Reshaping an antibody against a DeoR family regulator

The surface we are looking at is a helix near the target's N-terminus, rich in acidic side chains, together with the end of a later helix, the loop that follows it, and the tail of the chain. The target is a DeoR family transcriptional regulator from an Anaerolineae bacterium, possibly just one domain of it, and the binder is an antibody Fv.

Here is the target: MHPEHRHELLLDFLDRFVIAHGRGPTLVELSREFHVSETAIRRDLCVLRDSGCVTWLPHTPYTLRVV

And here is the starting antibody: VH: EVQLVESGGGLVQPGGSLRLSCAASGFKFLYKRMHWVRQAPGKGLEWVSAIRPGSSRTYYADSVKGRFTISRDNSKNTLYLQMNSLRAEDTAVYYCARSGVNLATQRLYIDVWGQGTLVTVSS VL: DIQMTQSPSSLSASVGDRVTITCQASQDISGSLNWYQQKPGKAPKLLIYDADKLQTGVPSRFSGSGSGTDFTFTISSLQPEDIATYYCQQDYSYPSTFGQGTKVEIK

The two are predicted to dock like this:
Amino acid sequence: MHPEHRHELLLDFLDRFVIAHGRGPTLVELSREFHVSETAIRRDLCVLRDSGCVTWLPHTPYTLRVV
Amino acid sequence: EVQLVESGGGLVQPGGSLRLSCAASGFKFLYKRMHWVRQAPGKGLEWVSAIRPGSSRTYYADSVKGRFTISRDNSKNTLYLQMNSLRAEDTAVYYCARSGVNLATQRLYIDVWGQGTLVTVSS
Amino acid sequence: DIQMTQSPSSLSASVGDRVTITCQASQDISGSLNWYQQKPGKAPKLLIYDADKLQTGVPSRFSGSGSGTDFTFTISSLQPEDIATYYCQQDYSYPSTFGQGTKVEIK
């Protein structure tokens, strides 16, 4: 899967997840959804954060969201 | 160079429809929140709509809610505004706009504007 | 909705003058206040974001200050090319709203 396509899917999933659950997903939940390692998810999220489109509070679970 | 180029404006009768397009280049369109902002002749700026990075969440001013639809095609780097049930008060120059973000504060601002496309709604 | 009240609506000043424009929000918007310049027939241009941050490439004679509800935009020494209408904008909550604009002219 092309990285930009996965980033698009990840952004859409984050929005839908927050609406449905009232919280951000965990790395484990994202790893399961996209069938990739937590390390790969963390790498994707860092790219998206550095691009200014997602955010989270360090060491605080459930705070991941689209900006 | 970063560019936003609007198209699709024109003259339309009340109750009619138009679709505006905005071609984006010189930046990673997928990652940017995008806006439509309008300006009636001789008047100030009015925010119309926004769409989050990706495409799943949209926002509208009350004056256009239910009549206008913002969308994006990330594969074509293009933003759209579908305008239905047009009224005389919708007459304006429509600007395509991109948000920048201050990563330290998460605060947003519009850092790039297109040159606008004129929509005239008149009998 | 958050209303933005800009003062004055217009002003006329000489080259070299200090120009001050104010913007008041109807509720606390912290520092989520941006300033734009629009020259006749042109698109707006960002000058100041986050109340007091100068956009890249914008001359240092432009500045902003404030937090909460009261904000100030200053041109330290007015130049002929600064003839424009200036807008404040809050992006604290949607709908995002602009002040009504301040038209700046040269005497």

Numbering runs sequentially along each chain, with no antibody scheme. Antibody residues are called heavy or light, and the rest are the target's. Every structure and verdict here is a computed prediction, and no affinity has been measured.

At the start, heavy K28 forms a salt bridge with E4, heavy L30 rests on E4 and E8, and heavy Y31 hydrogen-bonds to H7 while nestling against L48, S51 and C53. Heavy R33 and R52 hydrogen-bond to the backbone of the tail, and heavy R52 also pairs with D15. In each round, a script makes a few swaps in the best design so far, which we call the template.

Round 1. What happens to predicted binding with heavy G54L/V101L/L103V is that it goes down. Heavy G54, in CDR-H2, only grazes L11, while in CDR-H3 heavy V101 rests on G52 and heavy L103 skims R49, D50 and G52. The variant cannot be placed reliably, so we have no new contacts to read. A leucine may be too bulky where glycine faces the helix, but any of the swaps could be responsible. We keep the template.

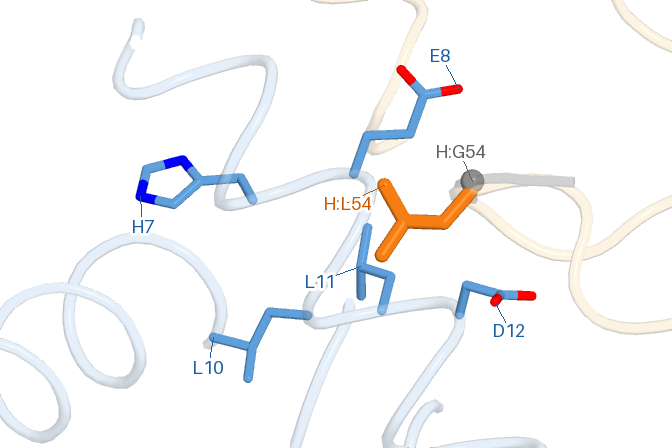
Heavy G54L, laid onto the earlier design's pose, near target H7, E8, L11 and D12, with the old side chain gray, the new one orange and target residues blue. Here and below, any dashes link polar atoms that lie close in one sampled model; only those that persist from model to model count as bonds in the text.

Round 2. With heavy K32E/R52N in place, the binder is predicted to underperform the template. Heavy K32, in CDR-H1, only brushes S51, but heavy R52, in CDR-H2, pairs with D15 and holds V66. Again the model finds no convincing arrangement. Asparagine is short and neutral, and glutamate replaces a positive charge with a negative one near an acidic surface, so both are plausible culprits.

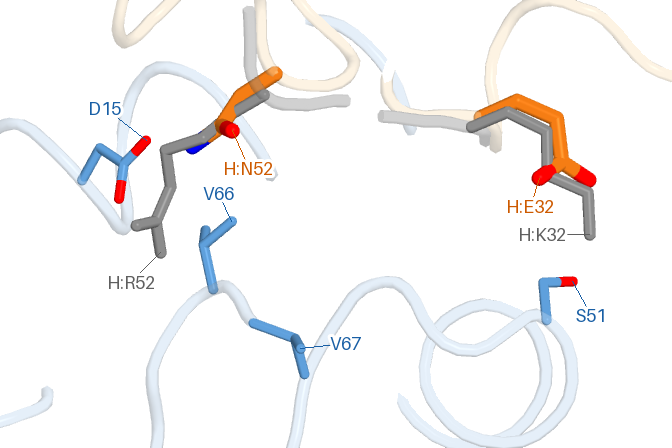
Heavy R52N and K32E with target D15, S51, V66 and V67.

Round 3. Predicted binding to the target after heavy R52K/Q106L: improved, tentatively. The lysine keeps the salt bridge with D15, although it gives up the arginine's hold on V66. In CDR-H3, leucine lies against T55 just as glutamine did, and heavy L30 now reaches L11 too. Perhaps a nonpolar side chain suits the methyl group of T55, but we cannot divide the credit. This becomes the template.

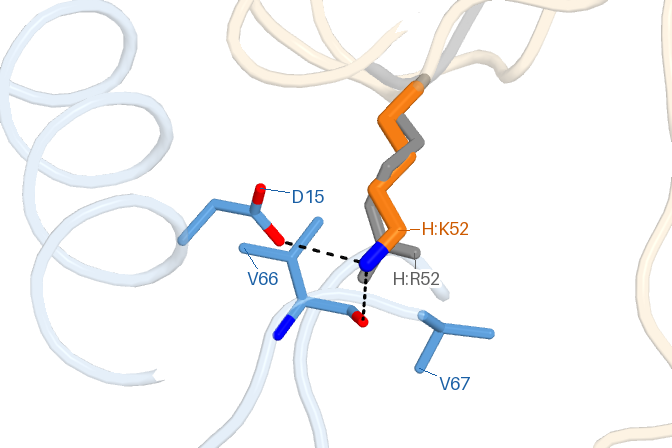
Heavy R52K with target D15, V66 and V67.

Round 4. According to the structural model, heavy R33H/A104E together with light D91S increases binding to the target. Histidine, in CDR-H1, preserves the arginine's hydrogen bond to the V67 backbone, so that bond does not require a long, charged donor. Heavy 104 and light 91, each in its chain's third CDR, make no lasting target contact before or after. Heavy L30 actually lets go of L11, and heavy K52 of D15, so the contacts do not explain the gain. All three swaps go forward.

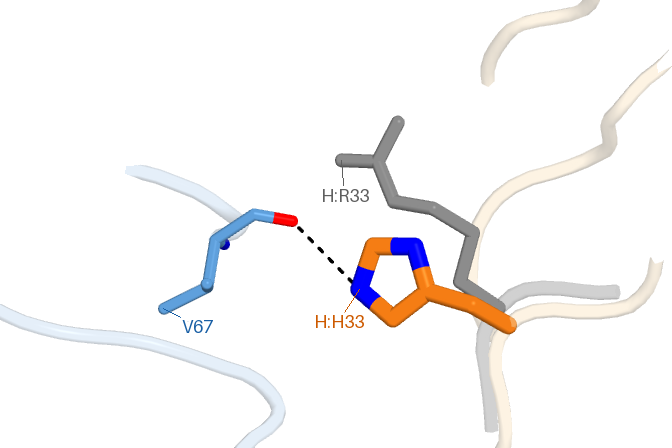
Heavy R33H with target V67.

Round 5. What happens to predicted binding with heavy L30N/L103N is that it falls sharply. Heavy L30, in CDR-H1, lies across E4 and E8, whereas asparagine only skims them, and neighbouring heavy Y31 stops pressing against H7. At heavy 103 the contact is faint either way. Glutamates have nonpolar stems beneath their charges, and leucine probably covers those better than a small amide can. The template stands.

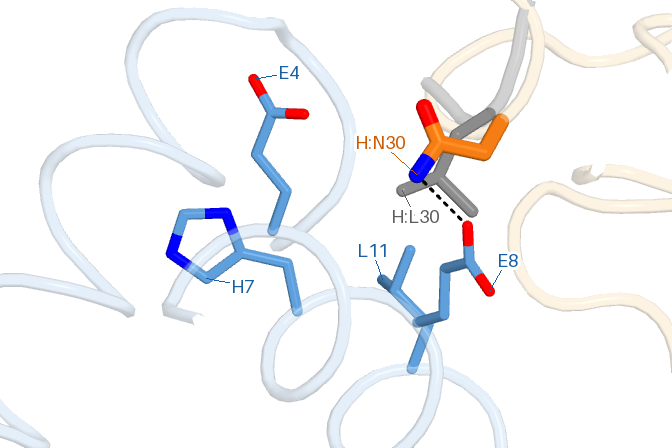
Heavy L30N with target E4, H7, E8 and L11.

Round 6. With heavy H33Y/S55H in place, the binder appears weaker than the template in the model. Tyrosine keeps the bond to the V67 backbone and also leans on that residue. In CDR-H2, where serine hardly met D12, histidine hydrogen-bonds to E8 and, through the backbone, to D12. Heavy K52 even recovers its salt bridge with D15. Nothing in these contacts explains the decline, and it is a useful warning that a busier interface need not be predicted to bind better.

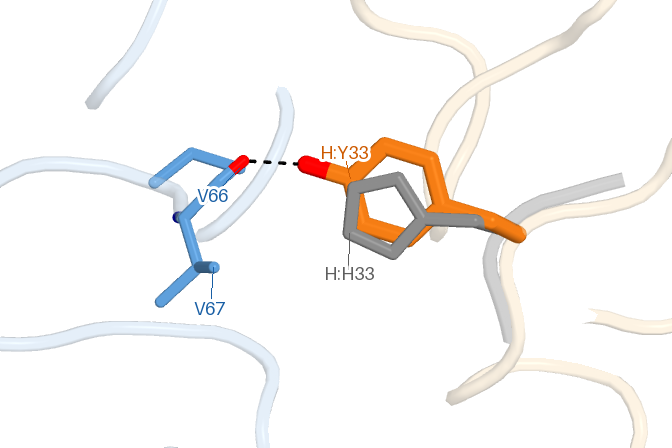
Heavy H33Y with target V66 and V67.

Round 7. Predicted binding to the target after heavy L30F/L103P: much reduced, tentatively. Phenylalanine settles on H7, E8 and L11 and leaves E4, while proline loses the light touch that heavy 103 had. Around them, heavy K28 loses its salt bridge with E4, heavy Y31 its packing against H7, and heavy H33 its bond to V67. The ring may displace CDR-H1, or the proline may bend CDR-H3. Neither is kept.

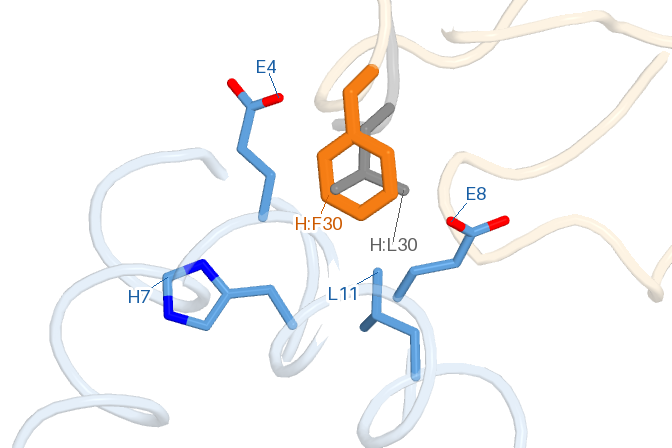
Heavy L30F with target E4, H7, E8 and L11.

Round 8. According to the structural model, heavy Y31M/G54S greatly decreases binding to the target. Tyrosine spans the site, from its hydrogen bond with H7 across to L48, S51 and C53; methionine retains only S51 and C53. Serine at heavy 54 gains contact with L11 and a hydrogen bond to D15, but heavy S56 leaves D15, and heavy K28 and L30 both release E4. Losing the ring and its hydroxyl is a likely cause, though the serine may share the blame.

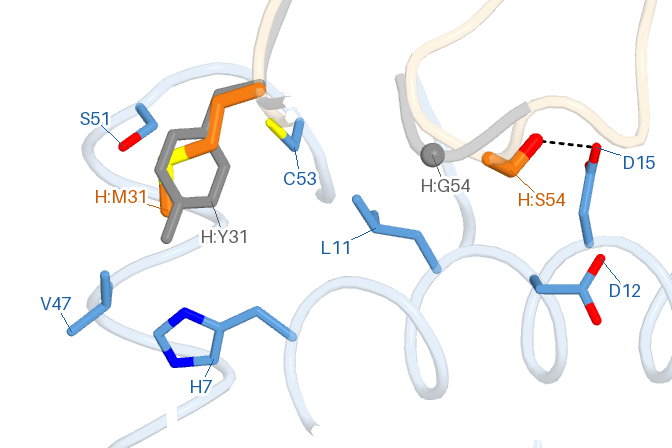
Heavy Y31M and G54S with target H7, L11, D15, S51 and C53.

Round 9. What happens to predicted binding with heavy S99A/G100A/R107Y is that it stays about where it was. These CDR-H3 positions have no persistent contact with the target in either form, and the only addition is heavy V101 meeting V67. The loop seems to tolerate this combination, but with no clear gain the template stays.

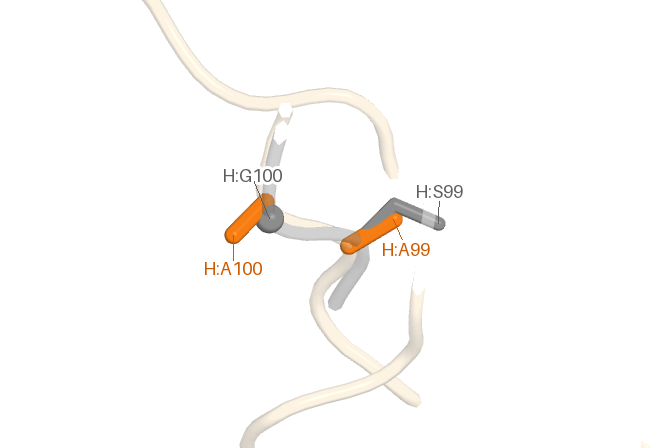
Heavy S99A and G100A, with no target residue close enough to draw.

Round 10. With heavy G54N/R57H in place, the binder is predicted to fall far short of the template. Unlike glycine, asparagine presses against L11 and D12 and hydrogen-bonds to D15 and the L11 backbone. Further along CDR-H2, heavy R57 lies over D15 and I19; histidine bonds to D15 but no longer reaches I19. Heavy S56 again comes off D15. The new bonds may not repay the loss of a long, positive side chain, or of glycine's backbone freedom.

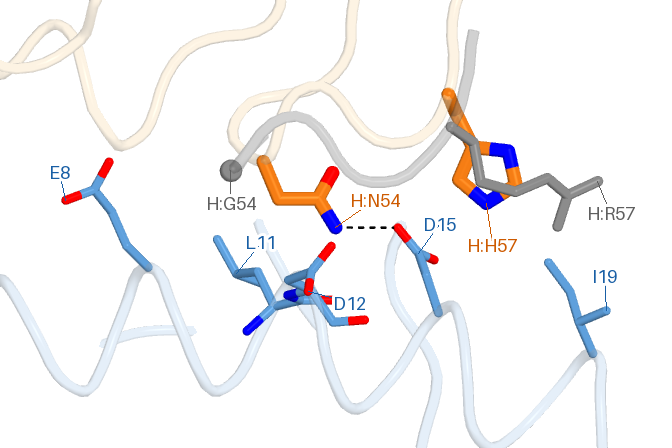
Heavy G54N and R57H with target L11, D12, D15 and I19.

Round 11. Predicted binding to the target after heavy Y31W/G54K/S55K: greatly reduced, tentatively. The template has tyrosine fitted between H7 and C53, with small residues at heavy 54 and 55 just off the acidic helix. The variant yields no trustworthy complex. Lysines might seem natural beside E8 and D12, but all three swaps add bulk, and crowding could outweigh the attraction.

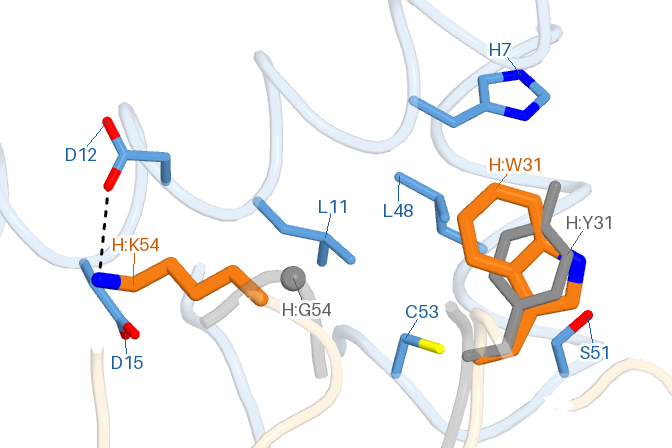
Heavy Y31W and G54K with target H7, L11, D12, D15, L48 and C53.

Round 12. According to the structural model, heavy L30I/L106M decreases binding to the target. Isoleucine keeps E4 but drops E8, and methionine merely brushes V54, T55 and V67 where leucine sat against T55. Both swaps stay hydrophobic, which suggests that shape matters as well as greasiness at one or both positions.

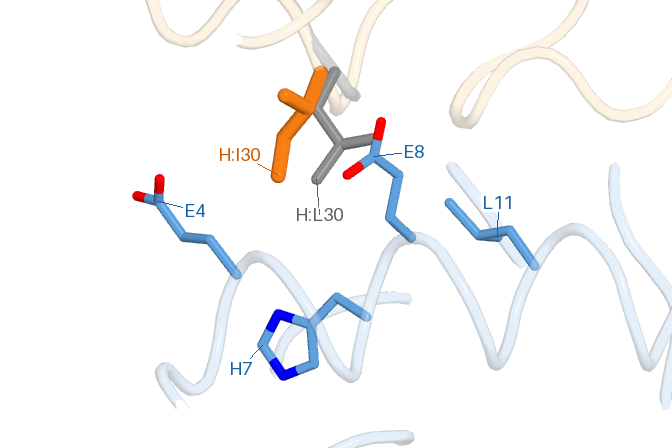
Heavy L30I with target E4, H7, E8 and L11.

Round 13. What happens to predicted binding with heavy L30F/S56R is that it drops. This time phenylalanine adds H7 and L11 while keeping E4 and E8, and arginine, in CDR-H2, trades serine's contact with D15 for a salt bridge with D12. But heavy R57 leaves I19, and framework residue heavy N74 loses its hydrogen bond to E8. The bridge from heavy K28 to E4 breaks, as it did in round 7, hinting that the ring disturbs its neighbours.

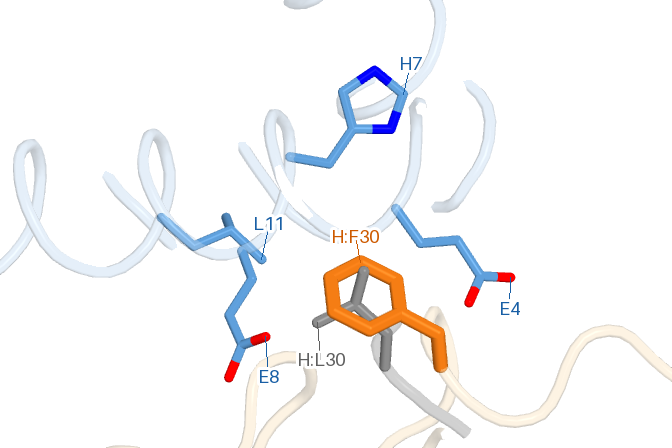
Heavy L30F with target E4, H7, E8 and L11.

Round 14. With heavy S55T/L103F in place, the binder looks weaker than the template in the prediction. Threonine, like serine, scarcely reaches the acidic helix. Phenylalanine turns leucine's glancing contact into real packing against D50, S51 and G52. The contacts leave this result unexplained, and we keep neither swap.

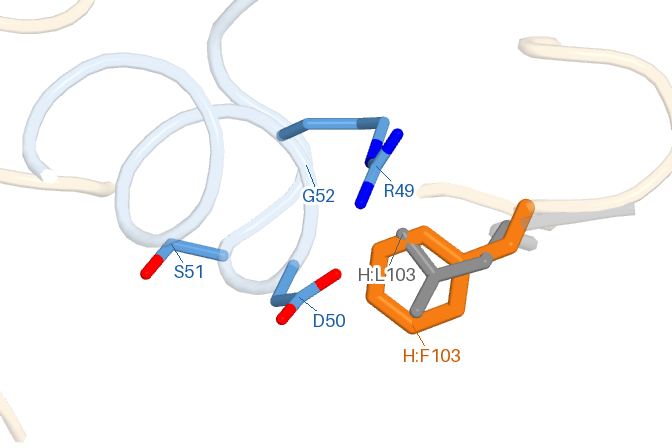
Heavy L103F with target R49, D50, S51 and G52.

Round 15. Predicted binding to the target after heavy K32A/S99A: improved, tentatively. Neither position, one in CDR-H1 and one at the base of CDR-H3, holds the target before or after, so any effect is presumably indirect, perhaps through how the loops sit. Heavy S99A was also part of the neutral round 9, but with different partners, so we cannot single out heavy K32A. The pair enters the template.

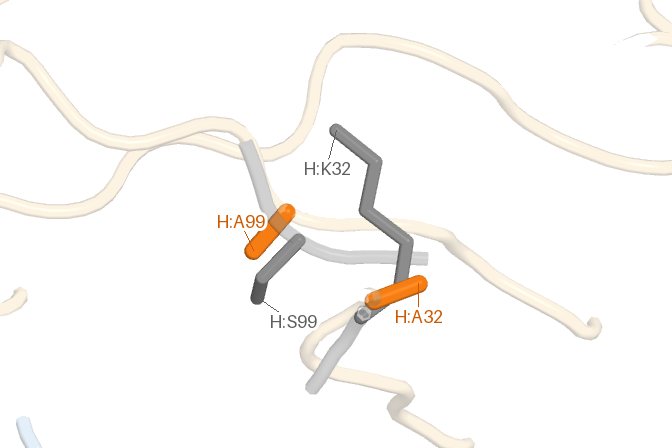
Heavy K32A and S99A, with no target residue near enough to show.

Round 16. According to the structural model, heavy L30N/P53V/L103Q sharply decreases binding to the target. In the template, heavy L30 covers E4 and E8, heavy P53 in CDR-H2 sits against C53, and heavy L103 now rests on D50. The variant has no dependable docking position. Making both leucines polar echoes round 5, and removing the proline may also loosen its loop.

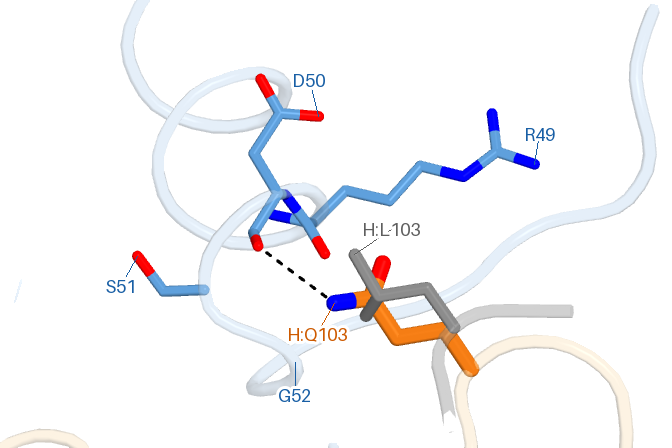
Heavy L103Q with target R49, D50, S51 and G52.

The best design overall is therefore the one from round 15, carrying heavy K32A/R33H/R52K/S99A/A104E/Q106L and light D91S. It is predicted to bind far better than the start, with a confidently modelled interface.

Here is its sequence: VH: EVQLVESGGGLVQPGGSLRLSCAASGFKFLYAHMHWVRQAPGKGLEWVSAIKPGSSRTYYADSVKGRFTISRDNSKNTLYLQMNSLRAEDTAVYYCARAGVNLETLRLYIDVWGQGTLVTVSS VL: DIQMTQSPSSLSASVGDRVTITCQASQDISGSLNWYQQKPGKAPKLLIYDADKLQTGVPSRFSGSGSGTDFTFTISSLQPEDIATYYCQQSYSYPSTFGQGTKVEIK

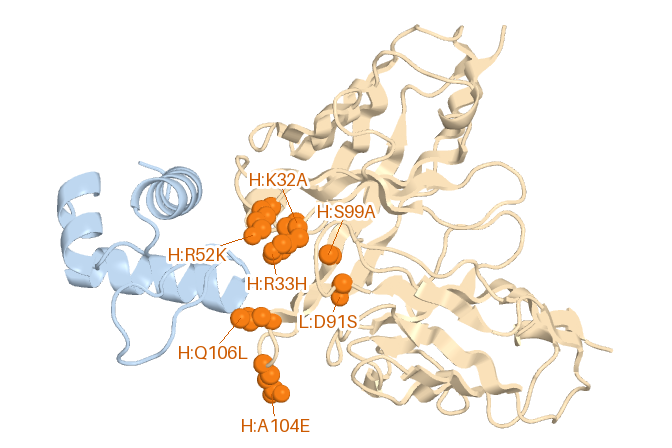
The whole final complex, with the target pale blue, the binder pale orange and the side chains that differ from the start as orange spheres.

So what does this target want? The predictions favor an interface carried by the heavy chain. Along the acidic helix, that means positive charge at heavy 28 for E4, leucine at heavy 30 across E4 and E8, and heavy N74 bonding to E8. A long cation, heavy R57, pairs with D15 in the final design and extends to I19. In the middle, tyrosine at heavy 31 links H7 with L48, S51 and C53.

At the tail, the predictions favor hydrogen-bond donors for the V67 backbone, here heavy H33 and K52. Around the loop they favor modest nonpolar side chains: heavy P53 on C53, heavy V101 on G52, heavy L103 on D50 and heavy L106 on T55. Away from the contacts, the alanines at heavy 32 and 99 are worth keeping.

They argue against replacing heavy L30, Y31 or L103, and against enlarging heavy G54, S55 or S56, even when that adds a bond to the helix. Since swaps always come in groups here, these are trends rather than verdicts on single residues. Above all, the predictions favor preserving the existing fit over adding contacts that unsettle it.